# Side-chain replacements in a minibinder against a bacterial DUF1311 domain-containing protein

The binder covers a surface of a bacterial DUF1311 domain-containing protein where leucines project from a helix, bordered by polar, charged and aromatic residues and stretches of loop. The starting design is a helical minibinder of 63 residues. All structures and binding changes described here are computed, not measured.

Target sequence: MLFVLPGQGVGEEKGEKHPIDVWVDKCFDQAPQEYSLTQDLAILKCLAQAYEMWDKELNKVYKKLMQQLNRTEKKLLKDSQRKWLVYRDAEFKFIDTWQDLPGFDAAFLRYTRKIEIIRSRVSQLELYLRKDTEE

Starting design: MDEQAIEILKSMGIDPEKYQQFAEVRQSLKEKGKLKKSDAELDKEFLKALENGAFDEFLKKLQ

Predicted complex (target, then binder):
């Protein structure tokens, strides 16, 4: 069974996968390769760990960005992040209610939808980072 | 069994304590070379036993 995270597209063939996504691919490859409860548990464990990795990544990018920002920009981003956390929590509650069903498919959707929420915010904050750019 | 596995099993609607008991027996039999069924086949039987309220009987037969 082939498992992929939402938001992974055709562009990944260029080798531009995020290291966390590469880690998840390897984690899935190590799971049992026949349909079973053992495979289901292994896959969901990979996703639970990926969630934690994305959460840590969000904190890293936010801290890095705050180190680059001036006082006014820091205040505005801090307010933005606080409101995003409120949005995140509300969306997680919706996801949990929308897929409040037993079984692997529902659990997989809950994990992957929540991961995508965090992953998307990481990507957005990364766009704000100043790069090693020349004049 | 760690807390992450417990929460995952609960999210799938599976009693973690019963799964733990099943998994321990399966592993013990596998180490002794006494299993003739795949993990997938046993998982299906385990799930059916849970649905039918027959877990205790299933576990005794497996042992």
């Amino acid at each position: 069974m082939l498992f992929v995270l939402p938001g992974q597209g055709v562009g990944e063939e260029k080798g531009e996968k995020h290291p966390i996504d590469v880690w998840v691919d390897k984690c899935f490859d190590q799971a049992p390769q026949e349909y079973s409860l053992t495979q289901d548990l292994a896959i969901l464990k990979c996703l639970a760990q990926a969630y934690e990795m994305w959460d840590k990544e969000l904190n890293k990018v936010y801290k890095k960005l705050m180190q680059q920002l001036n006082r006014t920009e820091k205040k505005l981003l801090k307010d933005s992040q606080r409101k995003w956390l409120v949005y995140r929590d509300a969306e997680f509650k919706f996801i949990d209610t929308w897929q409040d069903l037993p079984g692997f498919d529902a659990a997989f959707l809950r994990y992957t939808r929540k991961i995508e929420i965090i992953r998307s915010r990481v990507s957005q904050l990364e766009l704000y980072l100043r790069k090693d750019t020349e004049e | 069994m760690d807390e992450q596995a417990i929460e995952i099993l609960k999210s799938m609607g599976i009693d973690p304590e019963k799964y733990q008991q099943f998994a321990e027996v399966r592993q013990s039999l596998k180490e002794k070379g006494k299993l003739k069924k795949s993990d997938a086949e046993l998982d299906k039987e385990f799930l059916k036993a849970l649905e039918n309220g027959a877990f205790d009987e299933f576990l005794k037969k497996l042992q």

Each mutant is made from, and compared with, the running best, initially the starting design.

## Glutamate in place of Asp43

Glutamate in place of Asp43, in binder helix 3, is predicted to be harmless but is not kept. Aspartate lies against target Leu37 and hydrogen-bonds to its backbone and to the backbone and side chain of target Thr38. The longer glutamate retains only the Leu37 interactions, suggesting that the Thr38 bonds are dispensable.

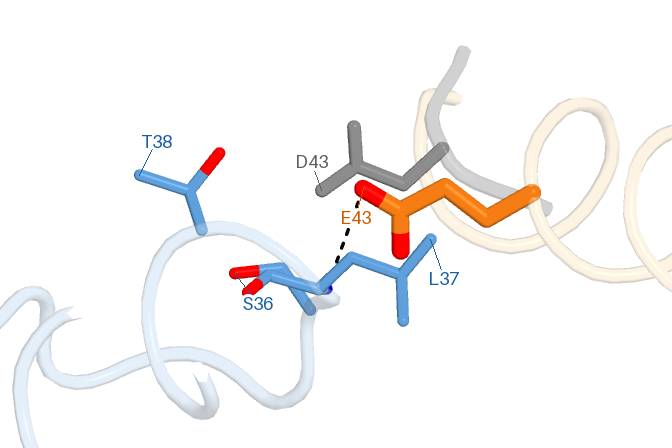
Glutamate (orange) in place of binder Asp43 (gray), with target Ser36, Leu37 and Thr38 (blue). Dashes in these pictures mark polar contacts in a single prediction; the discussion ignores those that don't recur across predictions.

## Methionine in place of Phe46

Methionine in place of Phe46, in binder helix 3, gives a predicted loss. The phenylalanine ring rests on target Leu37, whereas the mutant cannot be placed reliably. A flexible chain may cover that leucine less well.

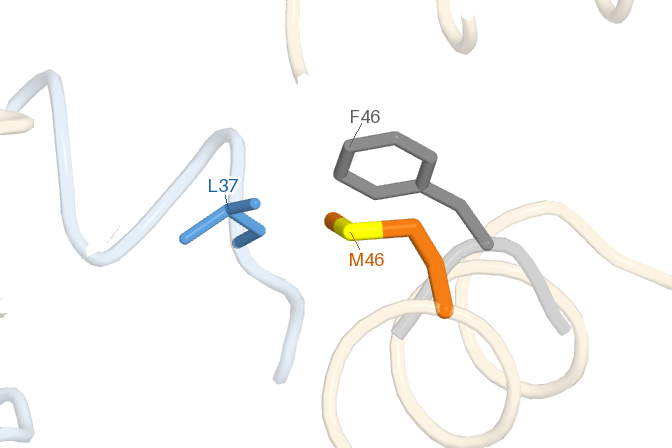
Methionine in place of binder Phe46, with target Leu37.

## Glutamine in place of Ile8

Glutamine in place of Ile8 comes out behind in the prediction. From binder helix 1, isoleucine contacts target Leu41, Leu44 and Lys45. The mutant's position is uncertain, but a polar amide probably suits this greasy patch poorly.

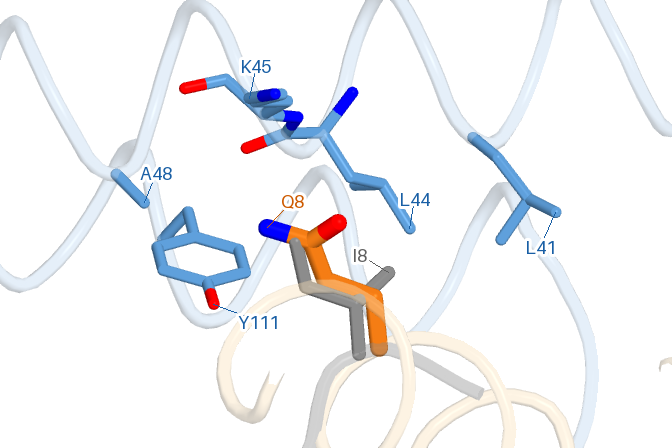
Glutamine in place of binder Ile8, with target Leu41, Leu44, Lys45, Ala48 and Tyr111.

## Glutamate in place of Leu47

Glutamate in place of Leu47, in binder helix 3, comes out about level in the prediction and is not adopted. Both side chains touch target Leu37, and binder Asp43 gains contact with target Ser36. Glutamate's methylene groups may supply the packing needed here.

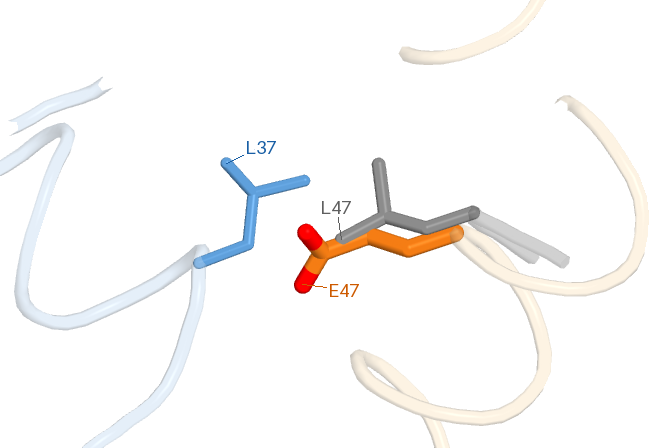
Glutamate in place of binder Leu47, with target Leu37.

## Arginine in place of Ile8

A large predicted loss follows from arginine in place of binder Ile8. Packing against target Leu41, Leu44 and Lys45 gives way to an ill-defined complex. Together with the glutamine mutant, this suggests that the site prefers a nonpolar side chain.

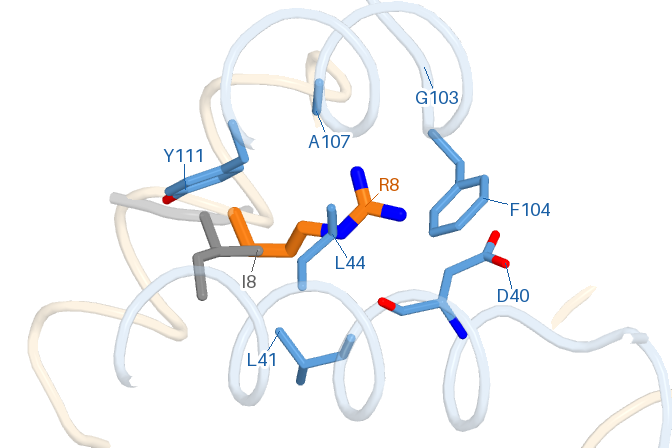
Arginine in place of binder Ile8, overlaid on the earlier pose, with target residues including Leu41 and Leu44.

## Glutamate in place of Ala40

Glutamate in place of Ala40, in binder helix 3, is predicted to be harmless, and the running best stands. Alanine only grazes target Tyr35 and Ser36. Glutamate settles against Tyr35, while binder Asp2 gains a salt bridge with target Lys45, yet these additions bring no net predicted benefit.

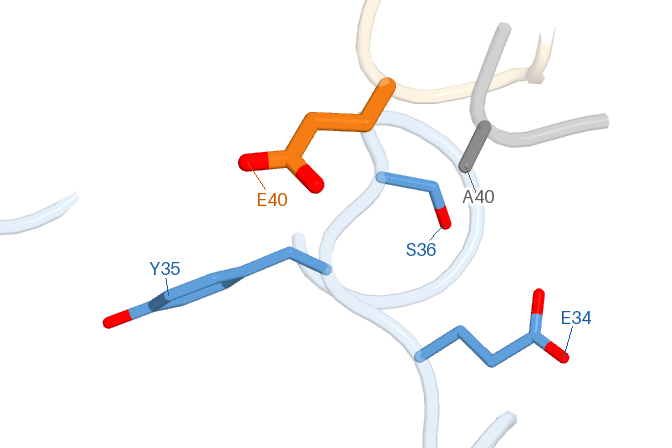
Glutamate in place of binder Ala40, with target Glu34, Tyr35 and Ser36.

## Tryptophan in place of Ile14

Tryptophan in place of Ile14 is predicted to be very harmful. Isoleucine reaches target Leu37 from the loop after binder helix 1. No dependable arrangement emerges for the mutant, perhaps because the indole is too bulky for that space.

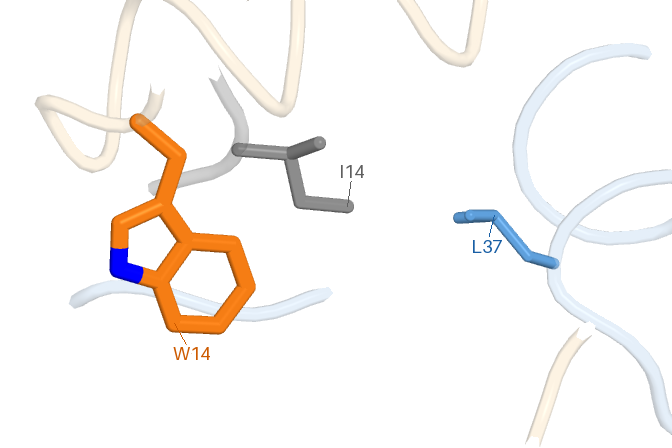
Tryptophan in place of binder Ile14, overlaid on the earlier pose, with target Leu37.

## Tyrosine in place of Met12

Tyrosine in place of Met12, in binder helix 1, falls far behind in the prediction. Methionine nestles among target Leu37, Leu44, Gly103 and Phe104, with a hydrogen bond between its backbone and that of Gly103. The mutant's placement is unresolved; a rigid ring may not fit where a flexible chain does.

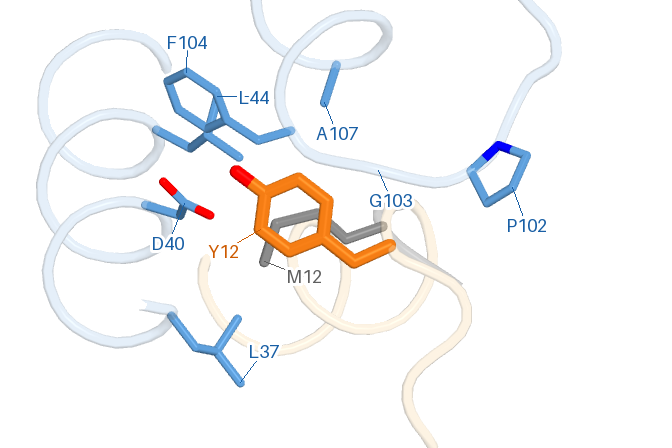
Tyrosine in place of binder Met12, overlaid on the earlier pose, with target residues including Leu37, Leu44, Gly103 and Phe104.

## Phenylalanine in place of Asp43

Phenylalanine in place of binder Asp43 brings a large predicted loss. Aspartate's hydrogen bonds to target Leu37 and Thr38 are beyond a phenyl ring, and the mutant finds no convincing position. Since glutamate is tolerated, an acceptor for the Leu37 backbone may be what matters.

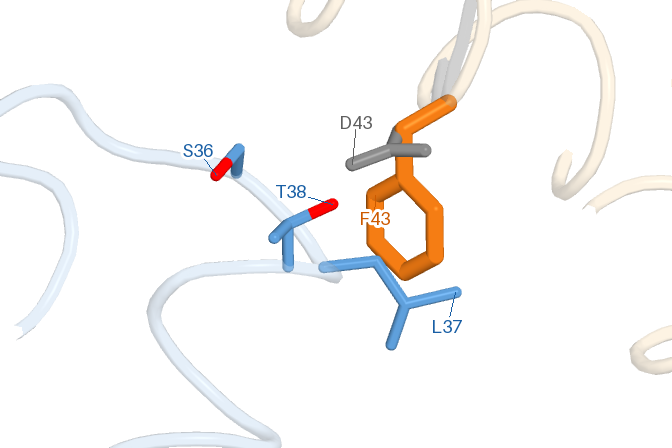
Phenylalanine in place of binder Asp43, overlaid on the earlier pose, with target Ser36, Leu37 and Thr38.

## Isoleucine in place of Gly13

Isoleucine in place of Gly13, in the binder's first loop, is predicted to be strongly harmful. Glycine merely brushes target Pro102, and the mutant complex is uncertain, so contacts explain little. The turn may need glycine's backbone freedom or small size.

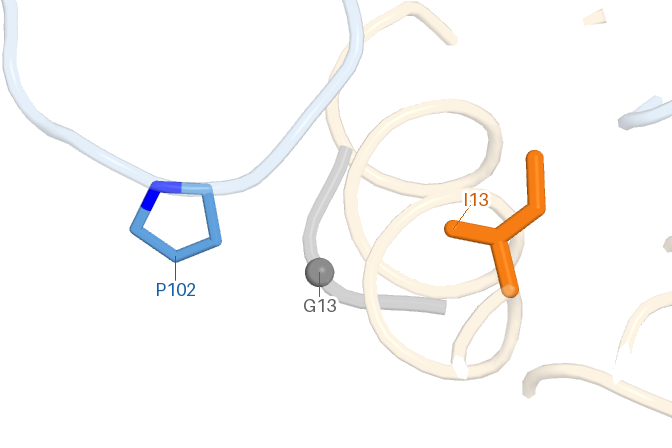
Isoleucine in place of binder Gly13, overlaid on the earlier pose, with target Pro102.

## Tryptophan in place of Tyr19

Tryptophan in place of Tyr19, in binder helix 2, gives a predicted gain and joins the running best. Both rings lie on target Leu37 and Leu41, which the broader indole may cover more fully. Binder Met12 gains contact with target Asp40 but loses its backbone bond to target Gly103, and binder Ile8 parts from Leu41.

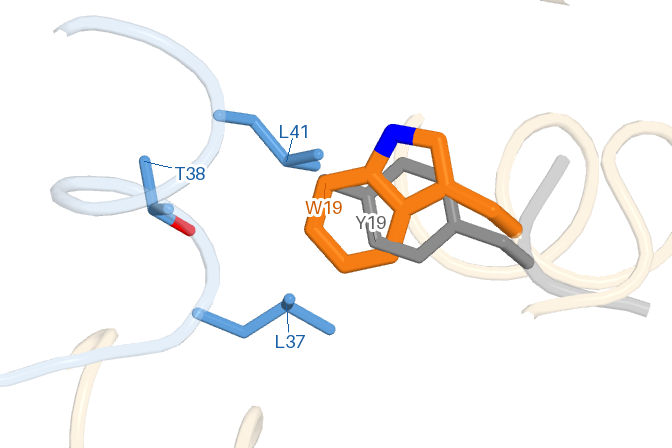
Tryptophan in place of binder Tyr19, with target Leu37, Thr38 and Leu41.

## Phenylalanine in place of Leu47

With phenylalanine in place of binder Leu47, the mutant comes out far behind in the prediction. Leucine contacts target Leu37, while the mutant yields no trustworthy complex. The earlier tolerance of glutamate points to ring bulk or shape as the likely problem.

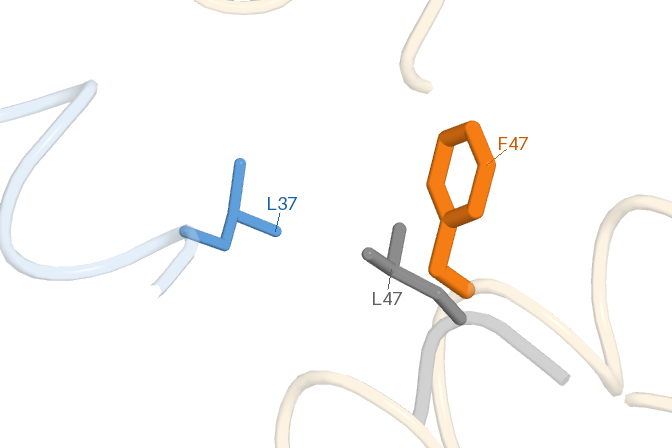
Phenylalanine in place of binder Leu47, with target Leu37.

## Leucine in place of Phe46

Leucine in place of binder Phe46 produces a large predicted loss. Unlike the ring, leucine scarcely reaches target Leu37, although binder Asp43 picks up target Ser36. As with methionine, hydrophobicity seems insufficient without phenylalanine's reach and flat face.

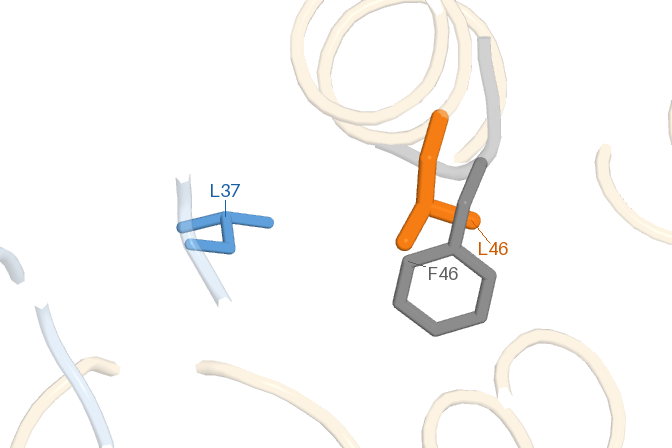
Leucine in place of binder Phe46, with target Leu37.

## Glutamine in place of Ala40

Glutamine in place of binder Ala40 is predicted to be harmful. Alanine contacts target Glu34 in the running best, whereas glutamine meets target Tyr35. Binder Met12 trades target Asp40 for the backbone bond to target Gly103, and binder Asp43 loses its bonds to target Thr38. Those bonds appear dispensable in the Glu43 mutant, so the cause is unclear.

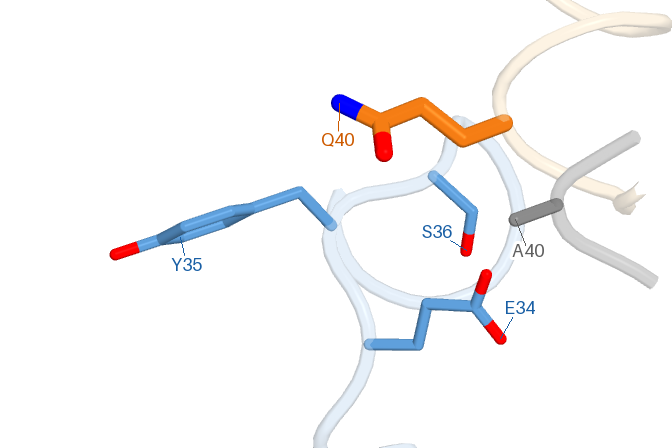
Glutamine in place of binder Ala40, with target Glu34, Tyr35 and Ser36.

## Alanine in place of Leu35

Alanine in place of Leu35, in a binder loop, comes out ahead in the prediction and is carried forward. Neither residue makes lasting contact with the target, so the effect is presumably indirect. Binder Ile8 regains target Leu41, binder Met12 exchanges target Asp40 for the backbone bond to target Gly103, and binder Asp43 loses its bonds to target Thr38.

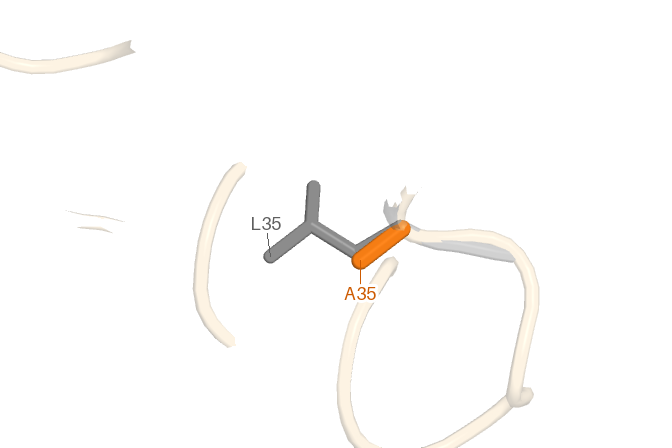
Alanine in place of binder Leu35, with the old binder overlaid on the new pose and no target residue near enough to draw.

## Leucine in place of Arg26

Leucine in place of Arg26, in binder helix 2, causes a large predicted loss. Arginine hydrogen-bonds to target Thr38, while leucine has no persistent target contact. Spanning this gap probably takes a long hydrogen-bond donor.

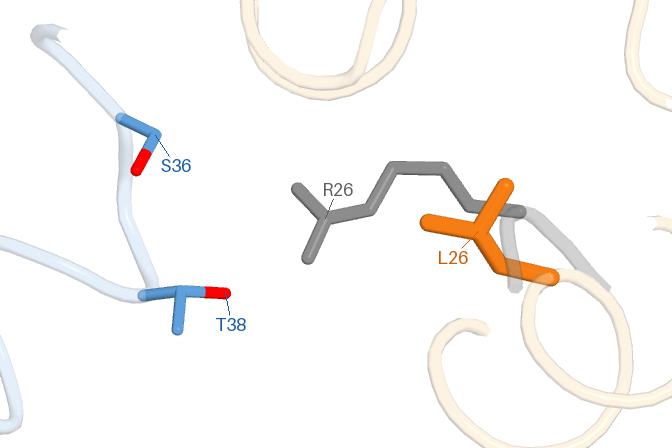
Leucine in place of binder Arg26, with target Ser36 and Thr38.

## Leucine in place of Ser11

Leucine in place of Ser11, in binder helix 1, is predicted to be helpful and is kept. A hydrogen bond from serine's backbone to target Arg110 gives way to leucine packing against target Tyr111. Burying nonpolar surface plausibly outweighs the lost bond.

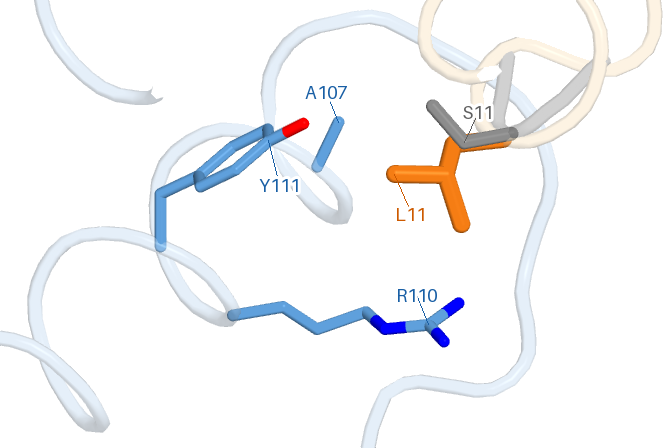
Leucine in place of binder Ser11, with target Ala107, Arg110 and Tyr111.

## Valine in place of Leu9

Valine in place of Leu9, in binder helix 1, yields a predicted gain and is retained. Leucine only skims target Leu41, whereas valine sits against it, perhaps letting the helix settle differently. The backbone bond to target Gly103 passes from binder Met12 to Leu11, and binder Ala40 and Asp43 gain contact with target Glu34 and Ser36, respectively. Binder Asp2 loses a salt bridge to target Lys45, but binder Asp39 no longer lies near the like charge of Glu34.

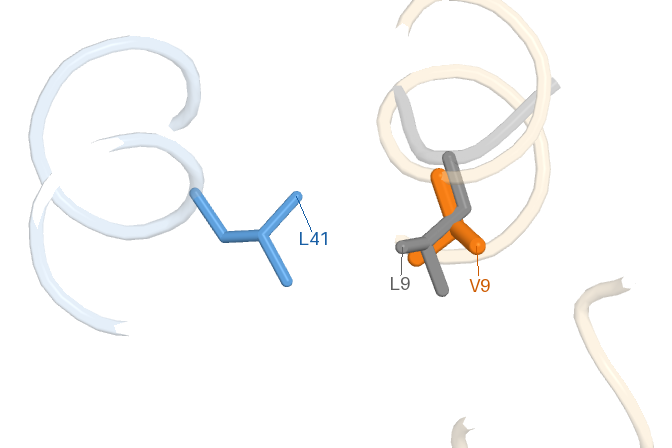
Valine in place of binder Leu9, with target Leu41.

## The design with Val9, Leu11, Trp19 and Ala35

The overall best design combines these four replacements and comes out far ahead of the starting design in the prediction, with a confidently modelled interface.

Final design: MDEQAIEIVKLMGIDPEKWQQFAEVRQSLKEKGKAKKSDAELDKEFLKALENGAFDEFLKKLQ

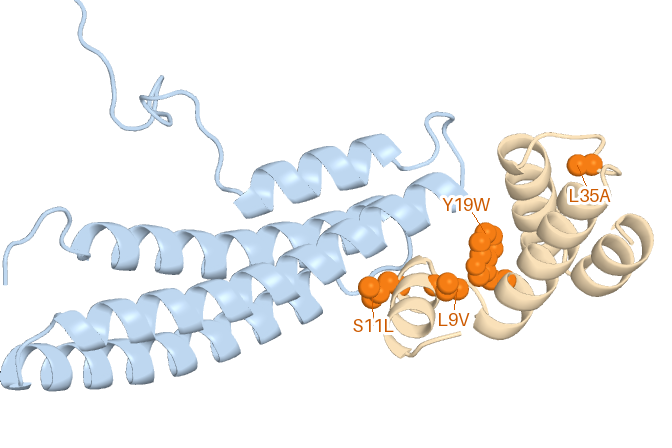
The final complex, with the target pale blue, the binder pale orange and the replaced side chains as orange spheres.

The predictions favor a fitted nonpolar cover over target Leu37, Leu41 and Leu44. On the binder, this means aliphatic Ile8 and Ile14, compact Val9, flexible Met12, and aromatic Trp19 and Phe46, with Leu11 extending the cover to target Ala107 and Tyr111. They also favor a carboxylate at binder position 43 for the target Leu37 backbone, binder Arg26 for target Thr38, and small residues at binder loop positions 13 and 35.

On the binder, the predictions argue against polar side chains at position 8, aromatic rings at 12, 14, 43 and 47, smaller nonaromatic residues at 46, isoleucine at 13, leucine at 26 and glutamine at 40. Glutamate is tolerated at 40 and 47. Shape appears to matter as much as hydrophobicity on this surface.